User: The target is a polymerase beta nucleotidyltransferase domain-containing protein, from a family of enzymes that transfer nucleotide units. The sequence may be only one domain of it. The binder is a nanobody, and residues are numbered sequentially along each chain.

Target sequence: MCYTINEIKEKTVPIAREYGVKRMSLFGSYARGNANKESDVDIYIEKGKLKSLIRYYCFVSELEKALDCHVDVVTTGIEDKEFLDTIQSEGVLLYEEQGYGFRE
Starting nanobody sequence: EVQLVESGGGLVQPGGSLRLSCVGSGRSFRTSIMGWYRQAPGQEPEFLARIITRYYPSYADSVKGRFTISRDLAKSTVYLQMDYLKPEDTAVYYCNALTPLGFDEAWGQGTQVTVSS

Here is the predicted structure of the unmutated complex.
Amino acid sequence: MCYTINEIKEKTVPIAREYGVKRMSLFGSYARGNANKESDVDIYIEKGKLKSLIRYYCFVSELEKALDCHVDVVTTGIEDKEFLDTIQSEGVLLYEEQGYGFRE
Amino acid sequence: EVQLVESGGGLVQPGGSLRLSCVGSGRSFRTSIMGWYRQAPGQEPEFLARIITRYYPSYADSVKGRFTISRDLAKSTVYLQMDYLKPEDTAVYYCNALTPLGFDEAWGQGTQVTVSS
Repeated sequence: MCYTINEIKEKTVPIAREYGVKRMSLFGSYARGNANKESDVDIYIEKGKLKSLIRYYCFVSELEKALDCHVDVVTTGIEDKEFLDTIQSEGVLLYEEQGYGFRE
Repeated sequence: EVQLVESGGGLVQPGGSLRLSCVGSGRSFRTSIMGWYRQAPGQEPEFLARIITRYYPSYADSVKGRFTISRDLAKSTVYLQMDYLKPEDTAVYYCNALTPLGFDEAWGQGTQVTVSS
């Protein structure tokens, strides 16, 4: 179960769109290029229209089903500078909704 | 709902080490962001460490290089390894869990750490 980044995009982007996620990035071993078959898929999101814990867990469940592995999903609302710097340095953009949420 | 119980506190000499444990329960534990804080009498609470997933720790500058946070998802436990302890590390240490989206936050009841000759 070691995916390319394009395979991860193909399997996950429709789910992010369905759940109204604003932005989704890959981080961790898959983003660094050193994943193995036991690696988790690590995903950072800006939640967008994903506004309840029930929807959040459904979203995670759908991702894990699509990838047939554990998926760590980290959401916005954390002001951890070291982690956000990690996302900026190694993160790979998977999905971003167009135009929405950039106004004003 | 996440419930947290800390353990591993005690009396230790300066330069010594302790390992704190925080056992969590509940379905949200695996997806929660876990952290450690401490509070000494008459002081404001102090952030020490946070771990995002099981691979992304962050530390307060005051403890970098001496404290290590880790978690064992199979045992539903978060650890704080504290090395080179100093008298100023004396405090009650609290484990903390933040659920995804930040709607709920859970705290343990604390464990006392005393660093004294």

What does the site look like, and how does the starting design meet it?

Reply: The site mixes greasy and charged surface. Target residues L53, Y56, F27 and F83 offer hydrophobic contact, while D40, D80, E82 and E90 supply negative charge. In the starting nanobody, CDR2 does much of the work: R50 and R54 form salt bridges with D80 and D40, I52 lies against V74 and F83, and Y56 sits by F27, F83 and T86. CDR3 places P100, L101 and F103 around L53, and CDR1 adds R30 beside H70. Structures and outcomes alike are computed, not measured: calculation alone judges whether a change strengthens, weakens or preserves binding. Whether any of these designs really binds is unknown.

User: Take the starting design as the baseline. What happens with I33→V in CDR1 and F103→L in CDR3 together?

Reply: This pair is predicted to be advantageous, so it becomes the new baseline. F103 rests on the target's K51 and L53; L103 rests on S52 and L53. V33 gives up I33's contact with I78 and only grazes T76. Elsewhere, binder L98 gains contact with G77, while Y56 loses a hydrogen bond to R32. Leucine probably suits this spot because it is smaller than phenylalanine yet still hydrophobic against L53, but the two changes are not separated.

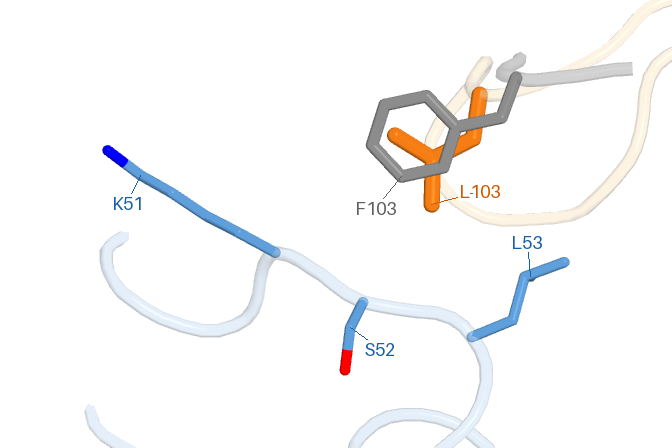
Close-up of F103→L, with the old side chain in gray, the new one in orange and target residues K51, S52 and L53 in blue. Each close-up shows one of several predicted models, with close polar atoms joined by dashes; the text goes by what most predictions agree on, which may be fewer bonds.

User: Staying in CDR3, what about L101→V with L103→K?

Reply: The predictions call this variant damaging, and the baseline stays put. L101 spreads over K47, L50, K51, S52, Y56 and T75; V101 reaches only K51, S52 and L53. K103 finds no steady partner where L103 had met S52 and L53. A new salt bridge from binder R30 to E64 does not rescue the result. A likely reason is that lysine's charge replaces a hydrophobic contact with L53, though the shorter V101 may also contribute.

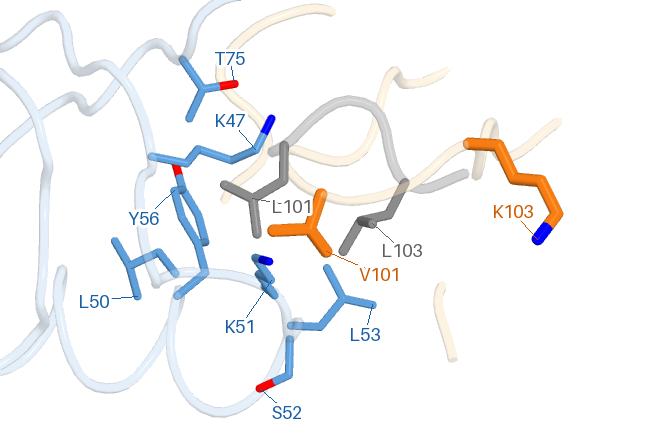
Close-up of L101→V and L103→K, with target residues K47, L50, K51, S52, L53, Y56 and T75.

User: Next, T53→A in CDR2, which removes a hydroxyl and a methyl group. How does it fare?

Reply: It is predicted to be tolerated, with no real gain or loss, and the baseline keeps T53. The threonine only skims F27 and V74, and the alanine skims V74 alone. Neighboring I52 trades contact with V74 for contact with T76. The small effect plausibly reflects how little T53 contributes in this pose.

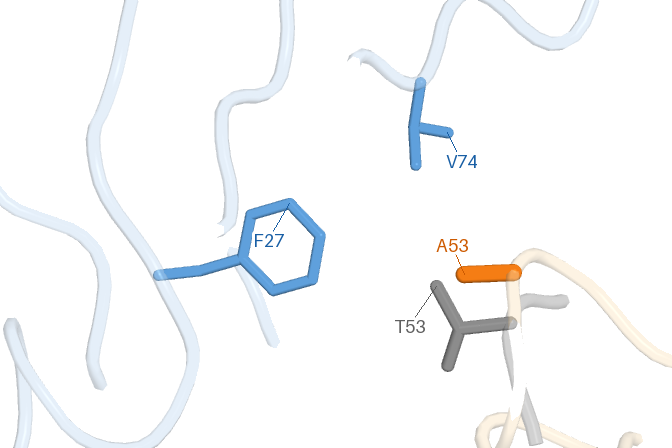
Close-up of T53→A, with target residues F27 and V74.

User: Now a four-part variant: S28→V and F29→H in CDR1, Y55→H and S58→T in CDR2.

Reply: Together these changes are predicted to be advantageous, and all four enter the baseline. V28 loses S28's hydrogen bond to Y57, and position 29 has no steady contact before or after. H55 lightly meets D40, where Y55 had no steady contact. T58 keeps the hydrogen bond to D80 and also rests against it, perhaps thanks to threonine's extra methyl group. R30 gains a salt bridge with E64, and the S32 side chain gains a hydrogen bond to the backbone of V73. No single change can claim the credit.

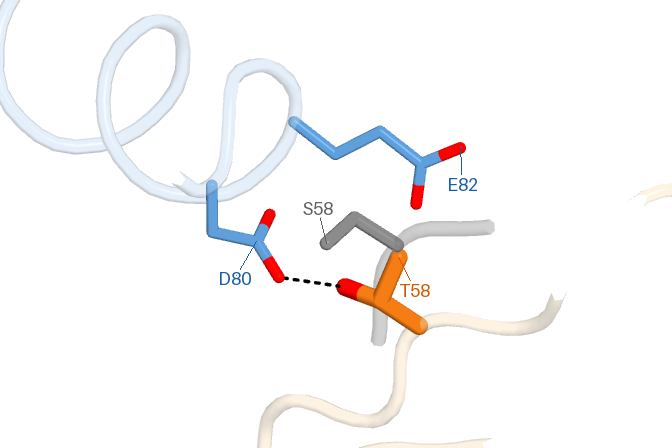
Close-up of S58→T, with target residues D80 and E82.

User: What if S32→R in CDR1 joins T53→E and Y56→N in CDR2?

Reply: Severely damaging is the prediction, so none of the three is kept. In the baseline, S32 bonds to V73's backbone and touches V74, T53 lies against F27 and D72, and Y56 covers F27, F83 and T86 while hydrogen bonding to R32 and E90. The model cannot place the variant reliably, so its new contacts cannot be read. Asparagine lacks tyrosine's aromatic ring, which probably hurts beside F27 and F83, but the three changes are not told apart.

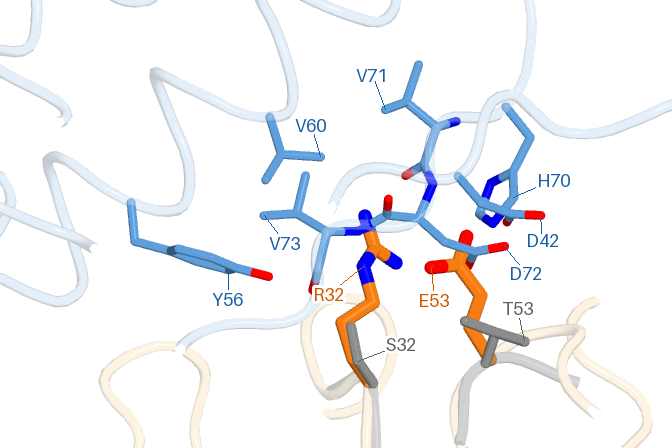
Close-up of S32→R and T53→E, the variant laid onto the earlier design's pose, with target residues D42, Y56, V60, H70, V71, D72 and V73.

User: Does T53→A on its own behave the same way in the current baseline?

Reply: No, here it is predicted to be damaging, and T53 stays. The threonine now rests on F27 and D72, while the alanine keeps only D72. The S32 bond to V73's backbone disappears, and R27 and R30 lose contact with Y57. H29 gains contact with Y57, and T31 gains a hydrogen bond to Y56. The smaller side chain probably costs more here because threonine has more contact to lose than in the earlier pose.

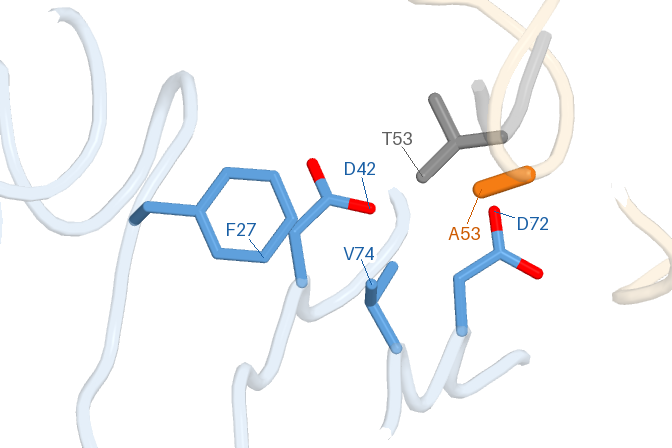
Close-up of T53→A, with target residues F27, D42, D72 and V74.

User: Consider T31→V in CDR1, a swap of a hydroxyl for a methyl group.

Reply: That single change is predicted to be advantageous, and V31 joins the baseline. Neither T31 nor V31 has a steady contact with the target. The only recorded difference is that R50 now also rests against D80. The contacts do not explain why the valine helps.

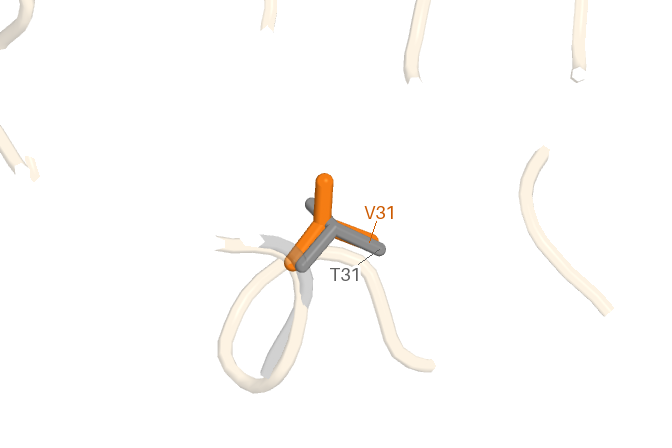
Close-up of T31→V, with no target residue close enough to be drawn.

User: How about S32→P in CDR1 with T53→Q in CDR2?

Reply: Expect heavy damage, according to the predictions; the baseline is unchanged. S32 had bonded to V73's backbone, and T53 had rested on F27 and D72. No dependable placement emerges for P32 or Q53. Proline has no side-chain hydroxyl with which to replace the serine's bond, a plausible part of the loss, but Q53 changes at the same time.

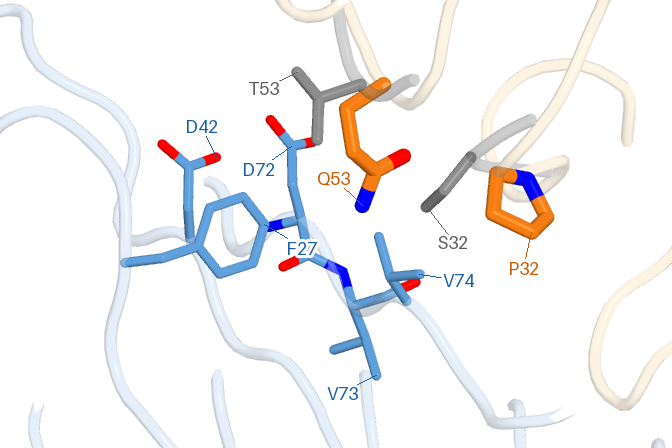
Close-up of T53→Q and S32→P, with target residues F27, D42, D72, V73 and V74.

User: And R30→G and S32→N in CDR1, combined with Y56→W in CDR2?

Reply: This trio is predicted to be strongly damaging and is dropped. R30 had been making a salt bridge with E64, a hydrogen bond to S61 and contacts with Y57 and V60. S32 had held V73's backbone, and Y56 had combined ring contacts with hydrogen bonds to R32, E90 and the backbone of G28. The variant's pose is too uncertain to show what replaces them. Glycine offers no side chain to carry arginine's charge, which is a likely cost, though not one isolated here.

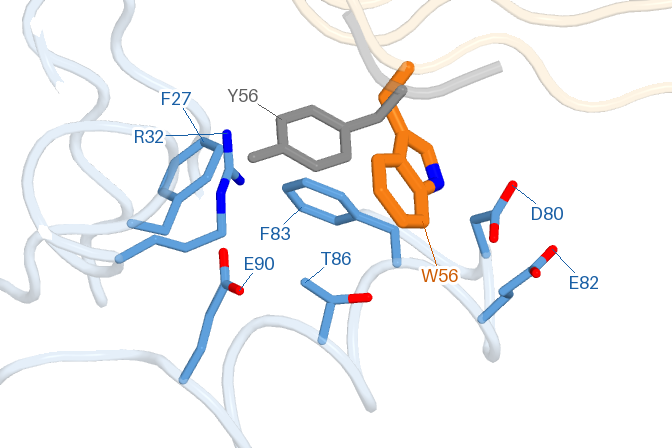
Close-up of Y56→W, with target residues F27, R32, D80, E82, F83, T86 and E90.

User: Let's look at position 56 alone, with Y56→R.

Reply: Even alone, the change is predicted to be very damaging, so Y56 remains. R56 still lies along F27 and F83 and gains a salt bridge with E90. It loses T86 and the hydrogen bonds to R32 and G28's backbone, and its positive charge now sits close to target R32. That like-charge pairing probably offsets the new salt bridge. R50 and T58 also lose contact with D80 and E82.

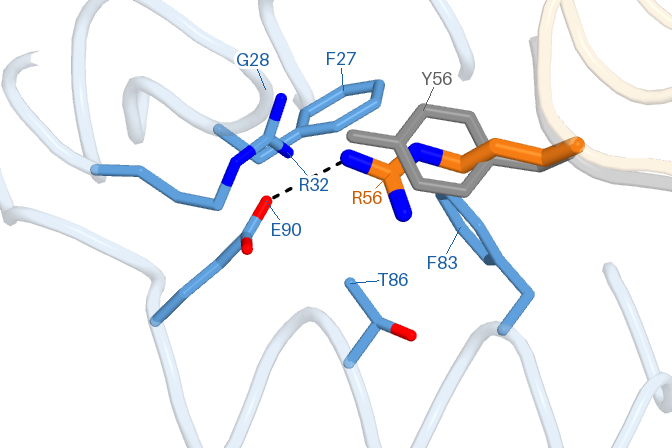
Close-up of Y56→R, with target residues F27, G28, R32, F83, T86 and E90.

User: In CDR3, what do L101→F, G102→L and L103→V do together?

Reply: They are predicted to be tolerated, leaving the outcome about level, and the baseline does not adopt them. F101 covers more of the surface than L101, adding L50, L53 and T75. L102 reaches G77 and I78, where G102 only brushed T75. Against that, V103 loses L103's contact with L53, and the backbone bond from position 101 to K47 goes. Hydrophobic gains and losses may simply balance.

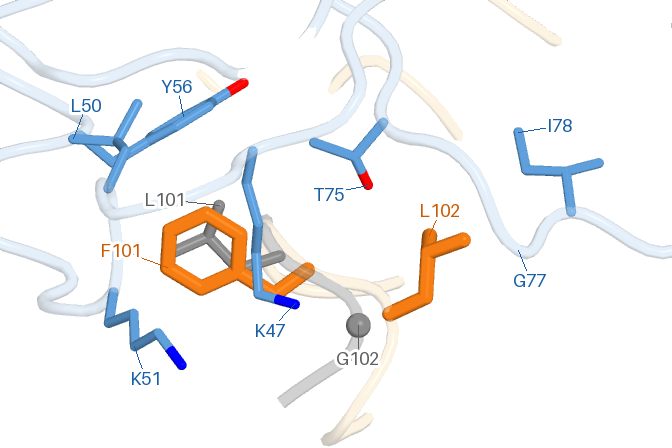
Close-up of L101→F and G102→L, with target residues K47, L50, K51, Y56, T75, G77 and I78.

User: Suppose T53→A comes with P57→T, also in CDR2, and G102→S in CDR3.

Reply: This combination is predicted to be advantageous, and all three changes move into the baseline. A53 rests on F27 and D72, just as T53 did. T57 brushes E82 as P57 did, and S102 loses a faint contact with T75. Nearby, T99 gains contact with L53, L103 moves from L53 to G77, and the L101 backbone bond passes from K47 to T75. These shifts do not clearly explain the gain, and nothing shows which change matters most.

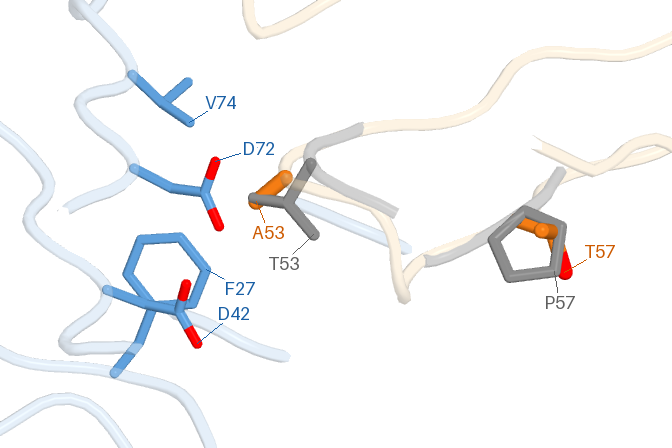
Close-up of T53→A and P57→T, with target residues F27, D42, D72 and V74.

User: Then R30→P in CDR1, by itself?

Reply: It is predicted to be severely damaging, and R30 stays. The arginine's salt bridge with E64, hydrogen bond to S61 and contact with V60 all vanish, leaving P30 only a light touch on Y57. Y56 also loses its bond to G28's backbone, and R27 and L73 lose contact with Y57 and H70. Proline's lack of a positive charge to pair with E64 is a likely reason.

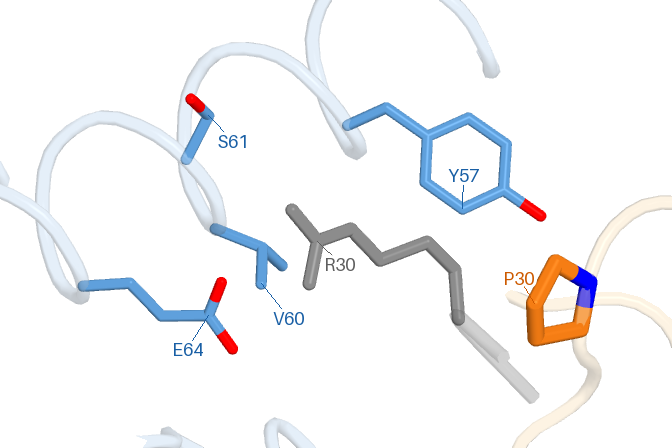
Close-up of R30→P, with target residues Y57, V60, S61 and E64.

User: What about H55→R and T58→D in CDR2, alongside L101→T and L103→D in CDR3?

Reply: The forecast is strongly damaging, and the baseline holds. H55 had only brushed D40, but T58 bonded to D80 and E82, L101 covered K47, L50, K51 and Y56, and L103 lay against G77 and I78. The variant has no trustworthy pose from which to read replacements. D58 would bring negative charge towards D80 and E82, a probable source of repulsion, but the separate effects are unknown.

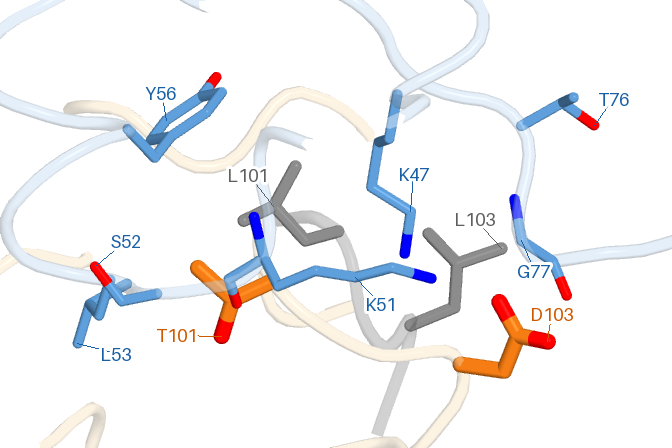
Close-up of L101→T and L103→D, with target residues K47, K51, S52, L53, Y56, T76 and G77.

User: Try I52→S with T58→H, both in CDR2.

Reply: Both are rejected, since the pair is predicted to be highly damaging. I52 had nestled against V74, D80 and F83, while T58 had bonded to D80 and E82. Again the model gives no firm placement for the new side chains. Small, polar serine is probably a poor stand-in for isoleucine beside V74 and F83, although T58→H may share the blame.

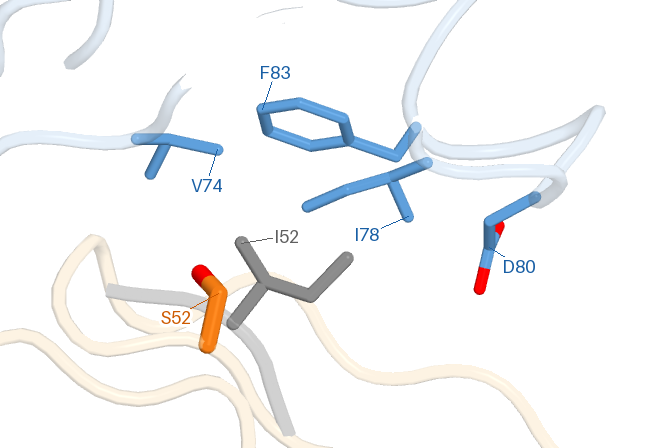
Close-up of I52→S, the variant laid onto the earlier design's pose, with target residues V74, I78, D80 and F83.

User: How does H29→F in CDR1 fare with A53→G and T58→S in CDR2?

Reply: Badly: the set is predicted to be very damaging, and the baseline is kept. Position 29 has no steady contact either way. G53 only skims D72 and V74, losing F27. S58 keeps its bond to D80 but loses E82, perhaps partly because serine lacks threonine's methyl group. The whole pose shifts: R54 gains a salt bridge with E64, while R30 loses S61 and V60. The three effects cannot be separated.

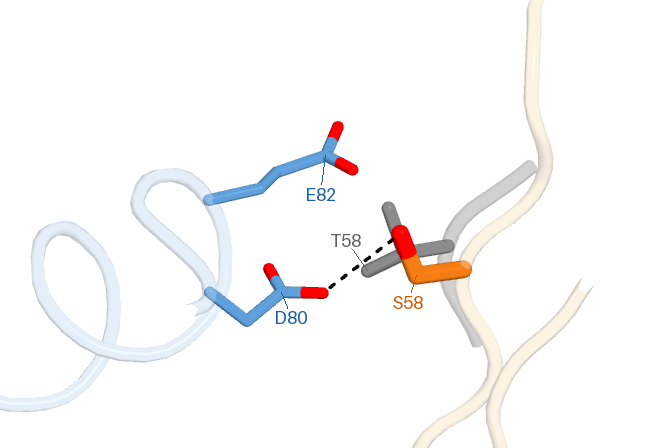
Close-up of T58→S, with target residues D80 and E82.

User: And H29→A in CDR1 with L103→G in CDR3?

Reply: This variant is predicted to be damaging, though less drastically than the previous one, and the baseline is retained. A29 lightly touches H70, where H29 had no steady contact. G103 loses L103's contacts with G77 and I78. With no side chain, glycine cannot supply that hydrophobic contact, which probably contributes to the loss.

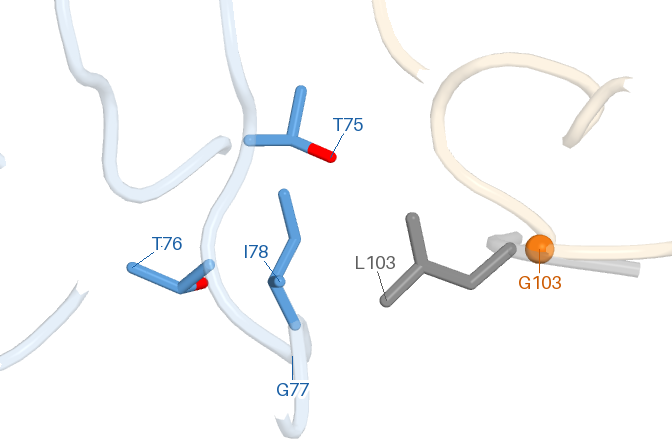
Close-up of L103→G, with target residues T75, T76, G77 and I78.

User: Which design is the best overall?

Reply: It is the baseline set by T53→A, P57→T and G102→S, which also carries I33→V, F103→L, S28→V, F29→H, Y55→H, S58→T and T31→V. It is predicted to be far more favorable than the starting design, and its modelled interface is confident.

Final nanobody sequence: EVQLVESGGGLVQPGGSLRLSCVGSGRVHRVSVMGWYRQAPGQEPEFLARIIARHYTTYADSVKGRFTISRDLAKSTVYLQMDYLKPEDTAVYYCNALTPLSLDEAWGQGTQVTVSS

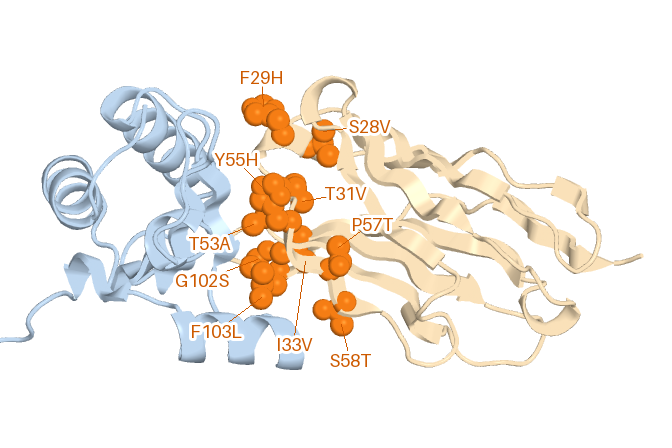
The whole final complex, target in pale blue and binder in pale orange, with the side chains that differ from the start as orange spheres.

User: So what does this target want from a binder?

Reply: The predictions favor a polar and charged frame around hydrophobic contacts. The clearest single-change evidence is for Y56 and R30. Y56 supplies both a ring for F27 and F83 and hydrogen bonds to R32, E90 and G28's backbone; arginine fails there alone, and asparagine and tryptophan fail in combinations. R30 pairs with E64 and bonds to S61, and proline cannot replace it.

Other lessons are less certain because changes came together. Position 103 favors a hydrophobic side chain such as leucine; variants with lysine, aspartate or glycine there all do worse. Position 101 also appears to want a hydrophobic residue: phenylalanine is tolerated in its set, while sets with valine or threonine lose. I52 suits the V74 and F83 surface, and T58 suits D80 and E82. S32 looks worth keeping for its bond to V73's backbone.

Position 53 depends on context: alanine is level, then damaging, then part of an advantageous set, while sets with glycine, glutamate or glutamine do much worse. V31 helps without a visible contact. R50, R54 and K64 form salt bridges with D80, D40 and E82, so keeping them is sensible, though none is tested by substitution. Above all, the predictions advise against adding negative charge near D80 and E82, placing charge at position 103, or giving up the Y56 and R30 contacts.